Biochemist: Which surface of the target does this antibody Fv cover? The target is a DUF424 family protein from a Micrarchaeota archaeon.

Target sequence: MYINLSVRGEKRIVAACDSELLGQVFEEGGAILDLERHKSFYMGEKADAGKLGNALGKFDSANLVGKKAVGVALERGIAEKEDVKYIKKVPHLQIYRI

Starting design: VH: QVQLVQSGAEVKKPGASVKVSCKASGYNFRLYAMQWVRQAPGQGLEWMGEIDIILDLIEYTENFKDRVTMTRDTSTSTVYMELSSLRSEDTAVYYCARDPWEGESEEDRQVWGQGTLVTVSS VL: DIQMTQSPSSLSASVGDRVTITCGASENIYNNLNWYQQKPGKAPKLLIYGADDLEDGVPSRFSGSGSGTDFTLTISSLQPEDFATYYCQNIKNNIKTFGQGTKVEIK

Folding the sequences together gives this model.
Amino acid sequence: MYINLSVRGEKRIVAACDSELLGQVFEEGGAILDLERHKSFYMGEKADAGKLGNALGKFDSANLVGKKAVGVALERGIAEKEDVKYIKKVPHLQIYRI
Amino acid sequence: QVQLVQSGAEVKKPGASVKVSCKASGYNFRLYAMQWVRQAPGQGLEWMGEIDIILDLIEYTENFKDRVTMTRDTSTSTVYMELSSLRSEDTAVYYCARDPWEGESEEDRQVWGQGTLVTVSS
Amino acid sequence: DIQMTQSPSSLSASVGDRVTITCGASENIYNNLNWYQQKPGKAPKLLIYGADDLEDGVPSRFSGSGSGTDFTLTISSLQPEDFATYYCQNIKNNIKTFGQGTKVEIK
């Protein structure tokens, strides 16, 4: 998967996307997940589950797309399956911390 | 070390069902999807479906969706594939395979079970 | 489901030959294609992930290229151990179909 760690204002942002999804556009029922237009938000360096898991240890927000990226967050217990949204069976998880 | 160990060979009659197990070890079972692939004698590989362990998302090809059921047991790190209403053309070797991740080491990225021969004969 | 079509279905070549196998997808799959090698009586072995990412421990004579609908596996100098059947696999979405395979025979 790809991971992009960034700071906007004073907020640490973790963005991650499964590699196979990057550059694709998914649309269902008026909702859209545009991973081509938003490619640069997710595209940073290649990462495995361990690297993403370490980044999810400390963050202000996370935006995760795909089974692999979302799976890491669920496995670490920082979100529940019910928090996951789907477009064309692609899971998308957004997490905010204060 | 990452390993997938499948249940032993089976001989079945037409109309019966078969349930093949695939026990995983050496990695975090919940983080990886498991695929099932079969190969009839002298034929190519046929992808049957996939189960994502933590999300519990299951996909089957059209050819199998009415006859196949995939399940998992996280307490034993085991995935099951059950194929019902068996026909002679279902005679094949059935493989489980862990979905690969880029960025892992070679030994961890691609893992296949040893295969399970299912023979369907009258 | 996305259909994957390999060409040729079989070929014979000599040690040292350059071998090229093609795989066509019925729709755009971007770079979402894997290549596998299978020897008789063995489970398949992943050679290339995501069209061109050579697996560690796979000899450098293997390479992959292409994107969209047209993909190529190349063996730059065929070795006796490369006798096998080669498969492409679509990995774009949830339904991950294989090509029909290409049998490589060494003479």

Structural biologist: It covers a lysine-rich helical face and neighboring strands and loops. Numbering runs sequentially along each chain. Every effect rests on a computer model's assessment of the interface, so structures and outcomes are predicted, not measured.

Biochemist: The first variant changes heavy-chain D to I at position 52, E to S at 59 and W to L at 101, plus light-chain Y to W at 30. The originals touch, respectively, target K67, K89, the M1/D48/A49/K68 patch and Q24.

Structural biologist: It ranks far worse than the start, with no reliable placement. Removing two acids beside target lysines may contribute.

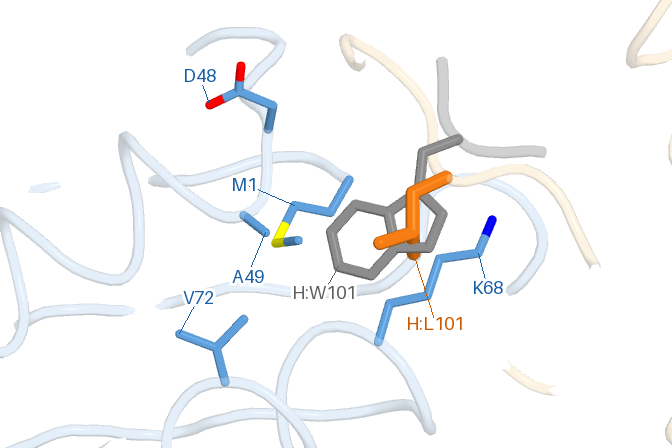
Heavy-chain W to L at position 101 near target D48, A49 and K68, with the old side chain gray, the new orange and target residues blue. These views use one predicted model apiece and draw its polar contacts as dashes; the description keeps to bonds found in a majority of the models.

Biochemist: What about heavy-chain M to I at position 34, D to F at 52 and W to D at 101? M34 has no stable target contact; the others sit as before.

Structural biologist: This ranks better and becomes the running best. I34 stays uninvolved, F52 lies against target K67 and K68, and D101 forms a salt bridge with K68 and a hydrogen bond to A49's backbone. Plausibly, the ring suits the lysines' hydrocarbon stems while the acid meets a charged tip.

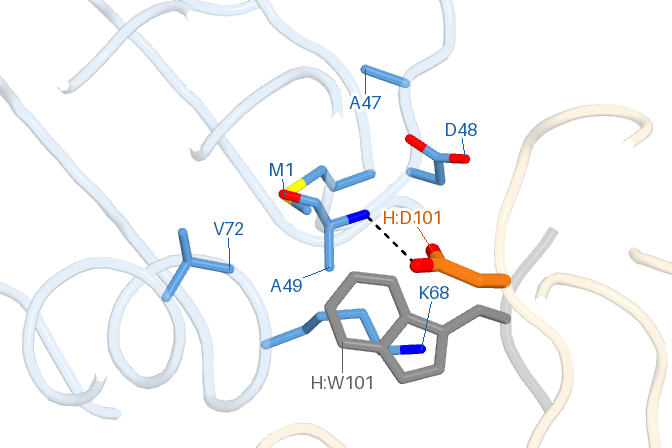
Heavy-chain W to D at position 101 beside target D48, A49 and K68.

Biochemist: Next come heavy-chain R to F at position 30, Y to Q at 32 and D to Y at 108, with light-chain I to V at 91. R30 pairs with target E75, D108 adjoins D48, and Y32 and I91 graze K68 and E20.

Structural biologist: The variant ranks far worse. Y108 still meets target D48, but the other replacements largely withdraw. Heavy-chain N28 and D101 lose hydrogen bonds to target E75 and A49, suggesting disturbed loops.

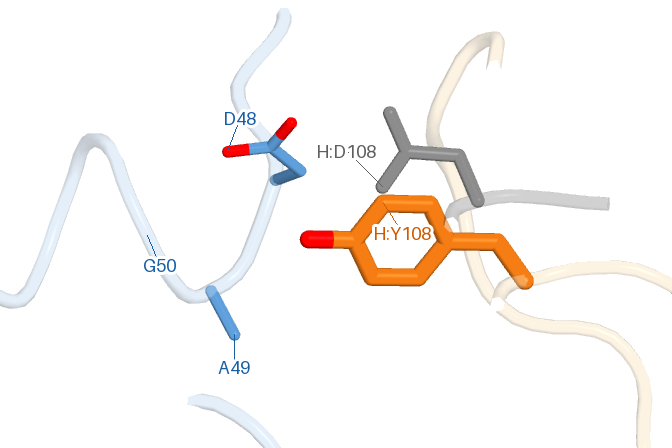
Heavy-chain D to Y at position 108 near target D48 and A49.

Biochemist: And heavy-chain E to R at position 50 and E to G at 102, with light-chain N to D at 32 and Y to Q at 49? E50 pairs with target K67, E102 and N32 hydrogen-bond to S19 and E20's backbone, and Y49 brushes S19.

Structural biologist: Far worse, with no dependable pose. Repulsion is plausible: arginine would face target K67, and aspartate E20.

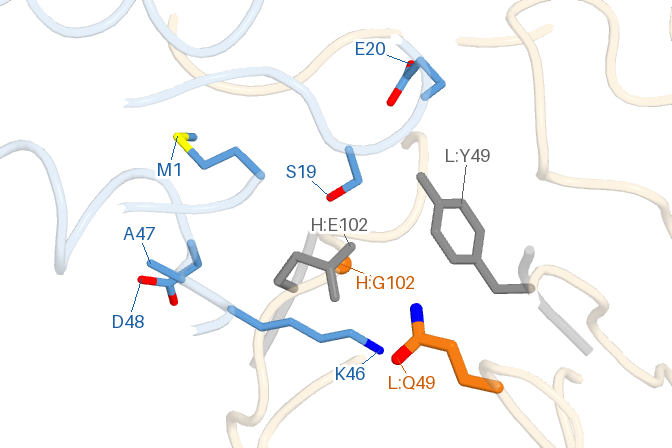
Heavy-chain E to G at position 102 and light-chain Y to Q at 49 near target S19, E20 and K46.

Biochemist: Take heavy-chain F to E at position 52, I to F at 54, E to Y at 59 and D to Y at 108. The originals contact, respectively, target K67/K68, G71/L74/E75/K81, K89 and D48.

Structural biologist: It ranks far worse, and its placement is uncertain. A ring at 54 might crowd the target helix, though any replacement could be responsible.

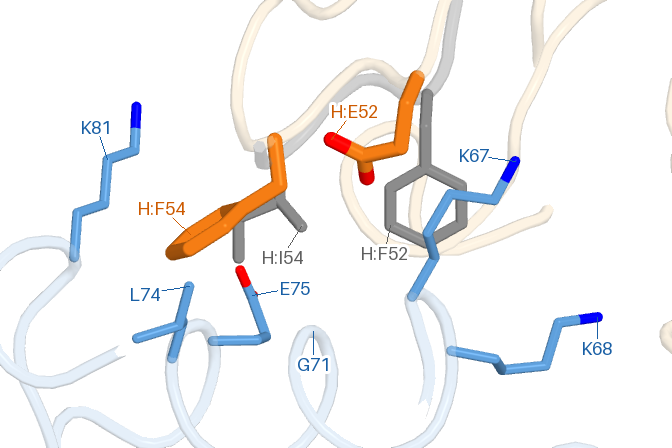
Heavy-chain I to F at position 54 and F to E at 52, overlaid on the earlier pose near target K67, K68 and L74.

Biochemist: Suppose heavy-chain D to W at position 101 and E to D at 102 accompany light-chain Y to N at 30. D101 holds target A49 and K68, E102 touches S19, K46 and A47, and Y30 meets Q24.

Structural biologist: That ranks worse. W101 regains its original contacts without the salt bridge. D102 bonds to target M1 and S19 but leaves K46 and A47, while N30 only skims Q24's loop. Shorter reach may matter.

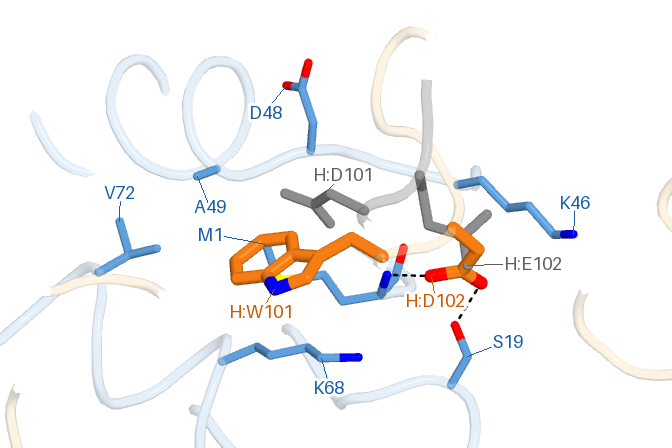
Heavy-chain D to W at position 101 and E to D at 102 near target S19, K46 and K68.

Biochemist: How about heavy-chain L to F at position 31 and P to M at 100, with light-chain Y to F at 49 and I to L at 91? L31 rests on target V72 and E75, P100's backbone bonds to K68, and the light-chain pair graze S19 and E20.

Structural biologist: The ranking is far worse. No trustworthy pose emerges, so contacts cannot explain it.

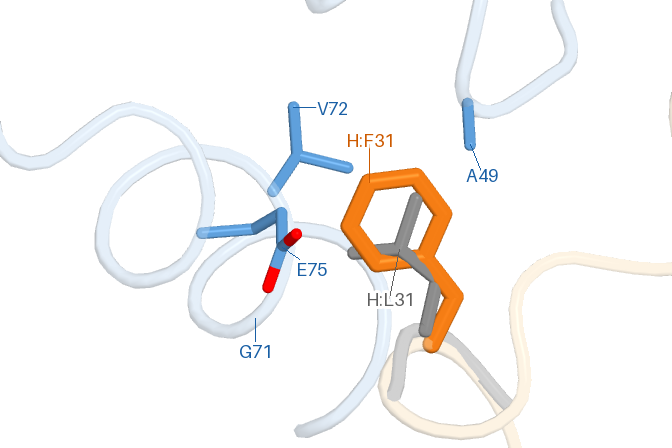
Heavy-chain L to F at position 31 beside target V72 and E75.

Biochemist: Consider heavy-chain R to L at position 30 and light-chain Y to L at 30. The arginine pairs with target E75; the tyrosine leans on Q24.

Structural biologist: It ranks better, becoming the running best. Heavy-chain L30 touches target E75 without a salt bridge, and light-chain L30 settles against G23. Leucine may fit that glycine-containing loop more closely.

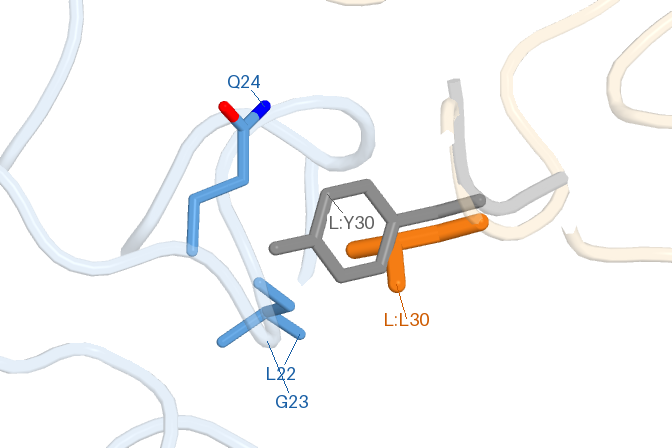
Light-chain Y to L at position 30 beside target G23 and Q24.

Biochemist: Now heavy-chain F to Y at position 52, E to D at 59 and E to Q at 102, plus light-chain I to Y at 91. The originals meet, respectively, target K67/K68, K89, S19/K46/A47 and, faintly, E20.

Structural biologist: This ranks far worse. Y91 rests on target E20, but Y52 keeps only K67, D59 switches to K67, and Q102 loosens. Heavy-chain D101 also loses its salt bridge, so a weaker hold on target K68 may contribute.

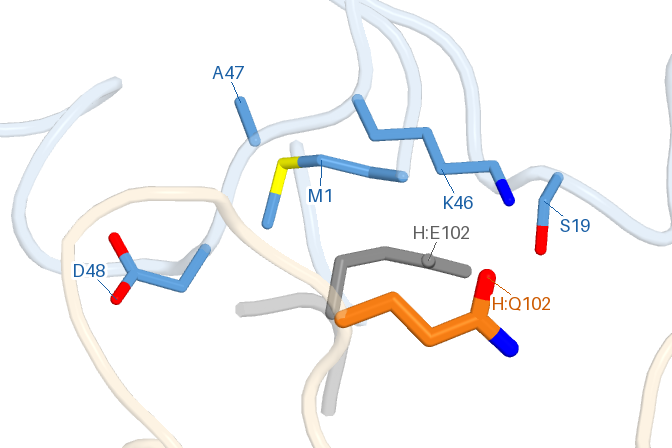
Heavy-chain E to Q at position 102 near target S19, K46 and A47.

Biochemist: What of heavy-chain L to R at position 30 and light-chain N to D at 94? L30 touches target E75; N94 brushes K67 and K89.

Structural biologist: It ranks about level, so the running best stands. R30 and D94 form salt bridges with target E75 and K67, while heavy-chain L55 leaves target P91. Exposed charge pairs may barely repay the cost of shedding water.

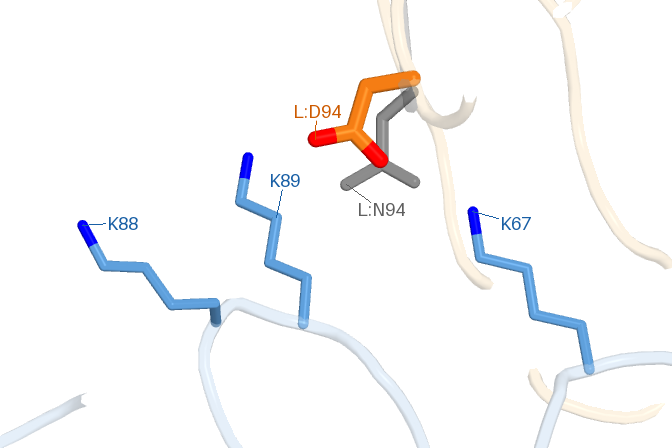
Light-chain N to D at position 94 near target K67 and K89.

Biochemist: And those two replacements plus heavy-chain P to K at position 100 and R to L at 109? P100's backbone bonds to target K68; R109 makes no lasting contact.

Structural biologist: This ranks better and is the new running best. Both salt bridges appear, though heavy-chain E50 loses its own with target K67. The previous variant points to K100, L109 or both as the difference. K100 only grazes target K68 and L109 touches nothing steadily, so I suspect an effect on loop shape.

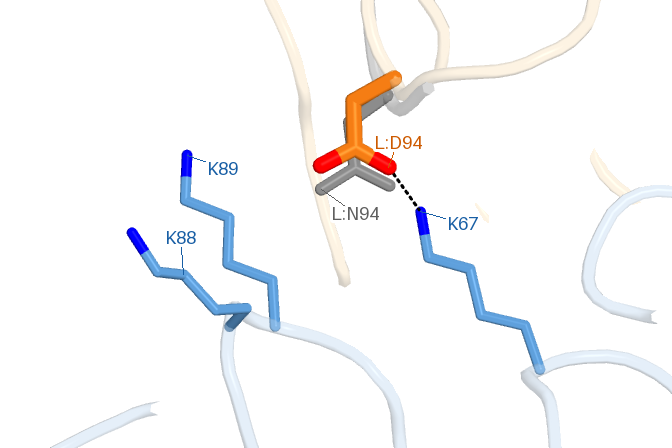
Light-chain N to D at position 94 beside target K67, K88 and K89.

Biochemist: Next are heavy-chain L to H at position 31, F to Y at 52 and L to R at 57, with light-chain L to F at 30. The originals cover, respectively, target V72/E75, K67/K68, K67/Y86 and G23.

Structural biologist: It ranks far worse, without a credible pose. Three nonpolar contacts become more polar, and arginine might repel target K67.

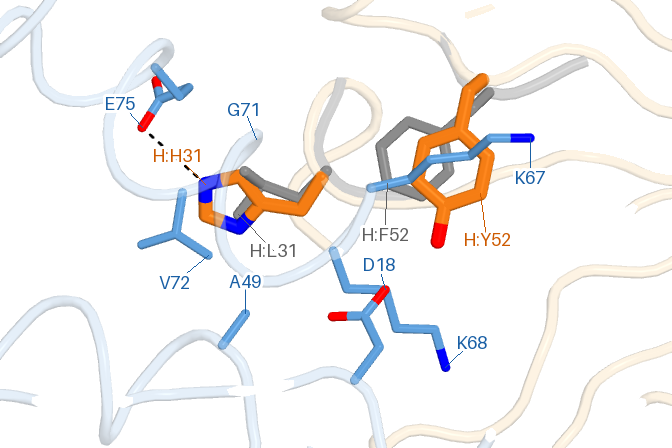
Heavy-chain L to H at position 31 and F to Y at 52 near target K67, K68 and V72.

Biochemist: What about heavy-chain L to R at position 31 and L to Y at 55, with light-chain N to Y at 32? L31 touches target V72 and E75, L55 touches K67 and L74, and N32 bonds to E20's backbone.

Structural biologist: Far worse, despite new hydrogen bonds from Y55 to target K67 and G71 and from Y32 to S19, all through target backbone. R31 pairs with target E75 but leaves V72 and approaches positive R76. Heavy-chain E102 loses its salt bridge with target K46. These losses may outweigh the gains.

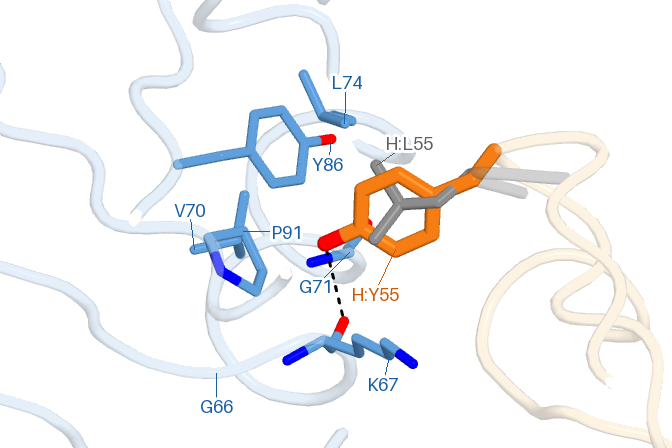
Heavy-chain L to Y at position 55 beside target K67, G71 and L74.

Biochemist: Take heavy-chain F to E at position 52, D to Y at 99 and S to N at 105, plus light-chain Y to A at 49. F52 spans target K67 and K68, D99 now lacks steady contact, and S105 and Y49 skim D48 and K46.

Structural biologist: The result ranks far worse. E52 touches only target K67, and the other three make no stable contact. An acid probably cannot replace the ring's broad face.

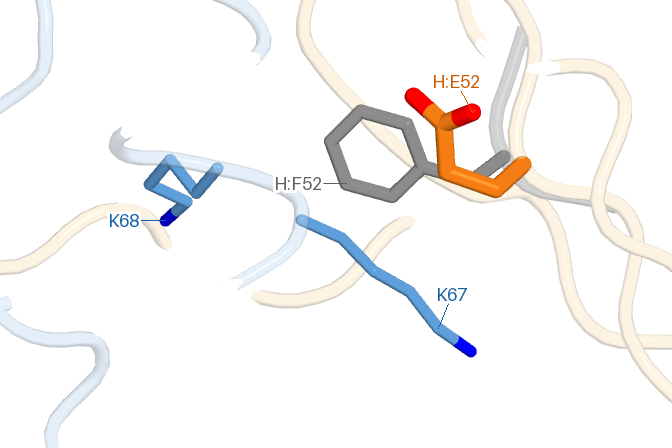
Heavy-chain F to E at position 52 beside target K67 and K68.

Biochemist: And heavy-chain Y to F at position 32, D to E at 101 and D to E at 108? Y32 grazes target A49, D101 bonds to its backbone, and both aspartates touch D48.

Structural biologist: It ranks worse. F32 brushes target K68, and E101 trades the backbone bond for a salt bridge there. E108 disengages, and heavy-chain E102 loses target K46. The longer acids may shift the loop.

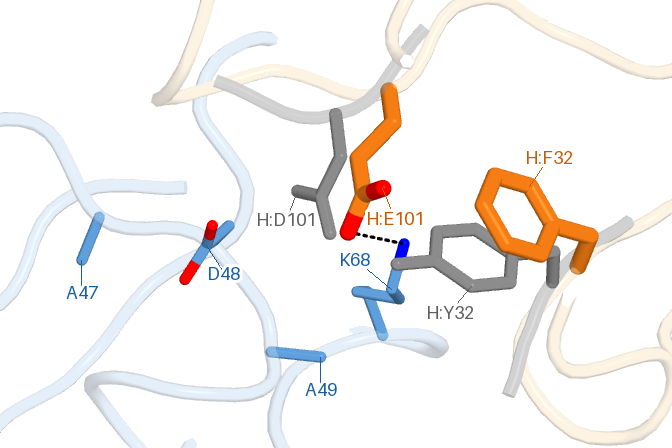
Heavy-chain D to E at position 101 and Y to F at 32 near target D48, A49 and K68.

Biochemist: How do heavy-chain L to K at position 55, L to W at 57 and S to G at 105 fare? Both leucines touch target K67, L55 also L74 and L57 also Y86; S105 skims D48.

Structural biologist: Together they rank far worse. W57 spreads onto target V70 and P91, but K55 moves to K81 and G105 loses contact. Heavy-chain N28 and I54 lose hydrogen bonds, perhaps because the hydrophobic cluster is displaced.

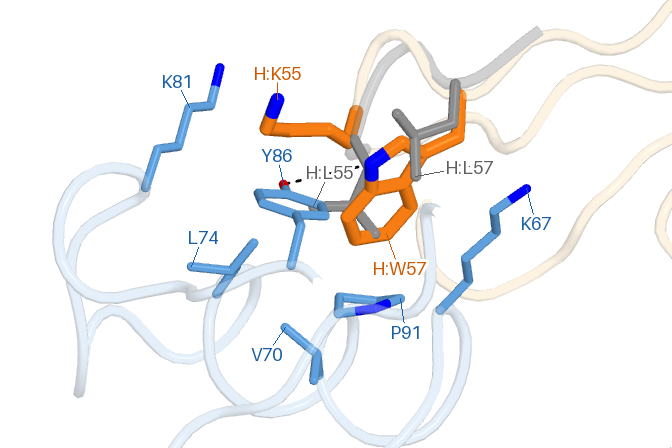
Heavy-chain L to W at position 57 and L to K at 55 near target K67, L74, K81 and Y86.

Biochemist: Which design is best overall?

Structural biologist: The one carrying heavy-chain I34, F52, K100, D101 and L109 with light-chain L30 and D94. It ranks far better than the start, with a confidently predicted interface.

Its sequence: VH: QVQLVQSGAEVKKPGASVKVSCKASGYNFRLYAIQWVRQAPGQGLEWMGEIFIILDLIEYTENFKDRVTMTRDTSTSTVYMELSSLRSEDTAVYYCARDKDEGESEEDLQVWGQGTLVTVSS VL: DIQMTQSPSSLSASVGDRVTITCGASENILNNLNWYQQKPGKAPKLLIYGADDLEDGVPSRFSGSGSGTDFTLTISSLQPEDFATYYCQNIKNDIKTFGQGTKVEIK

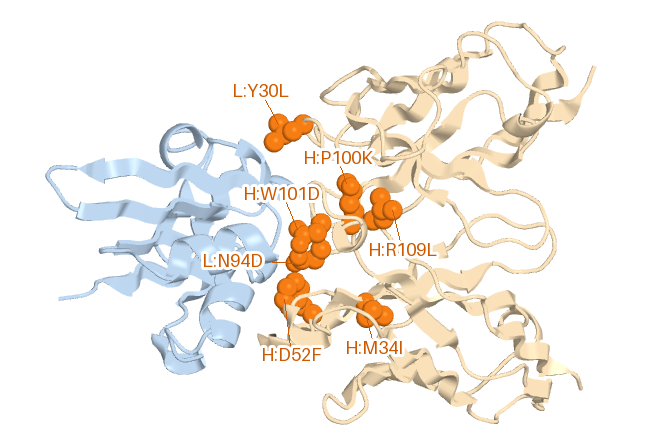
The final complex, target pale blue and binder pale orange, with side chains differing from the start as orange spheres.

Biochemist: What does this target want from a binder?

Structural biologist: The predictions favor nonpolar heavy-chain residues along the target's K67–E75 helix: L31, F52, I54, L55 and L57. Around them, they favor heavy-chain D101 at target A49's backbone, E102 at S19 and K46, and E59 at K89. On the light chain, they favor L30 against target G23 and N32 at E20's backbone.

They disfavor bulkier or charged replacements in the nonpolar cluster, resizing those acids, and positive charges facing target lysines. Extra salt bridges alone promise little. Since replacements always come in groups, each single-position preference remains an inference.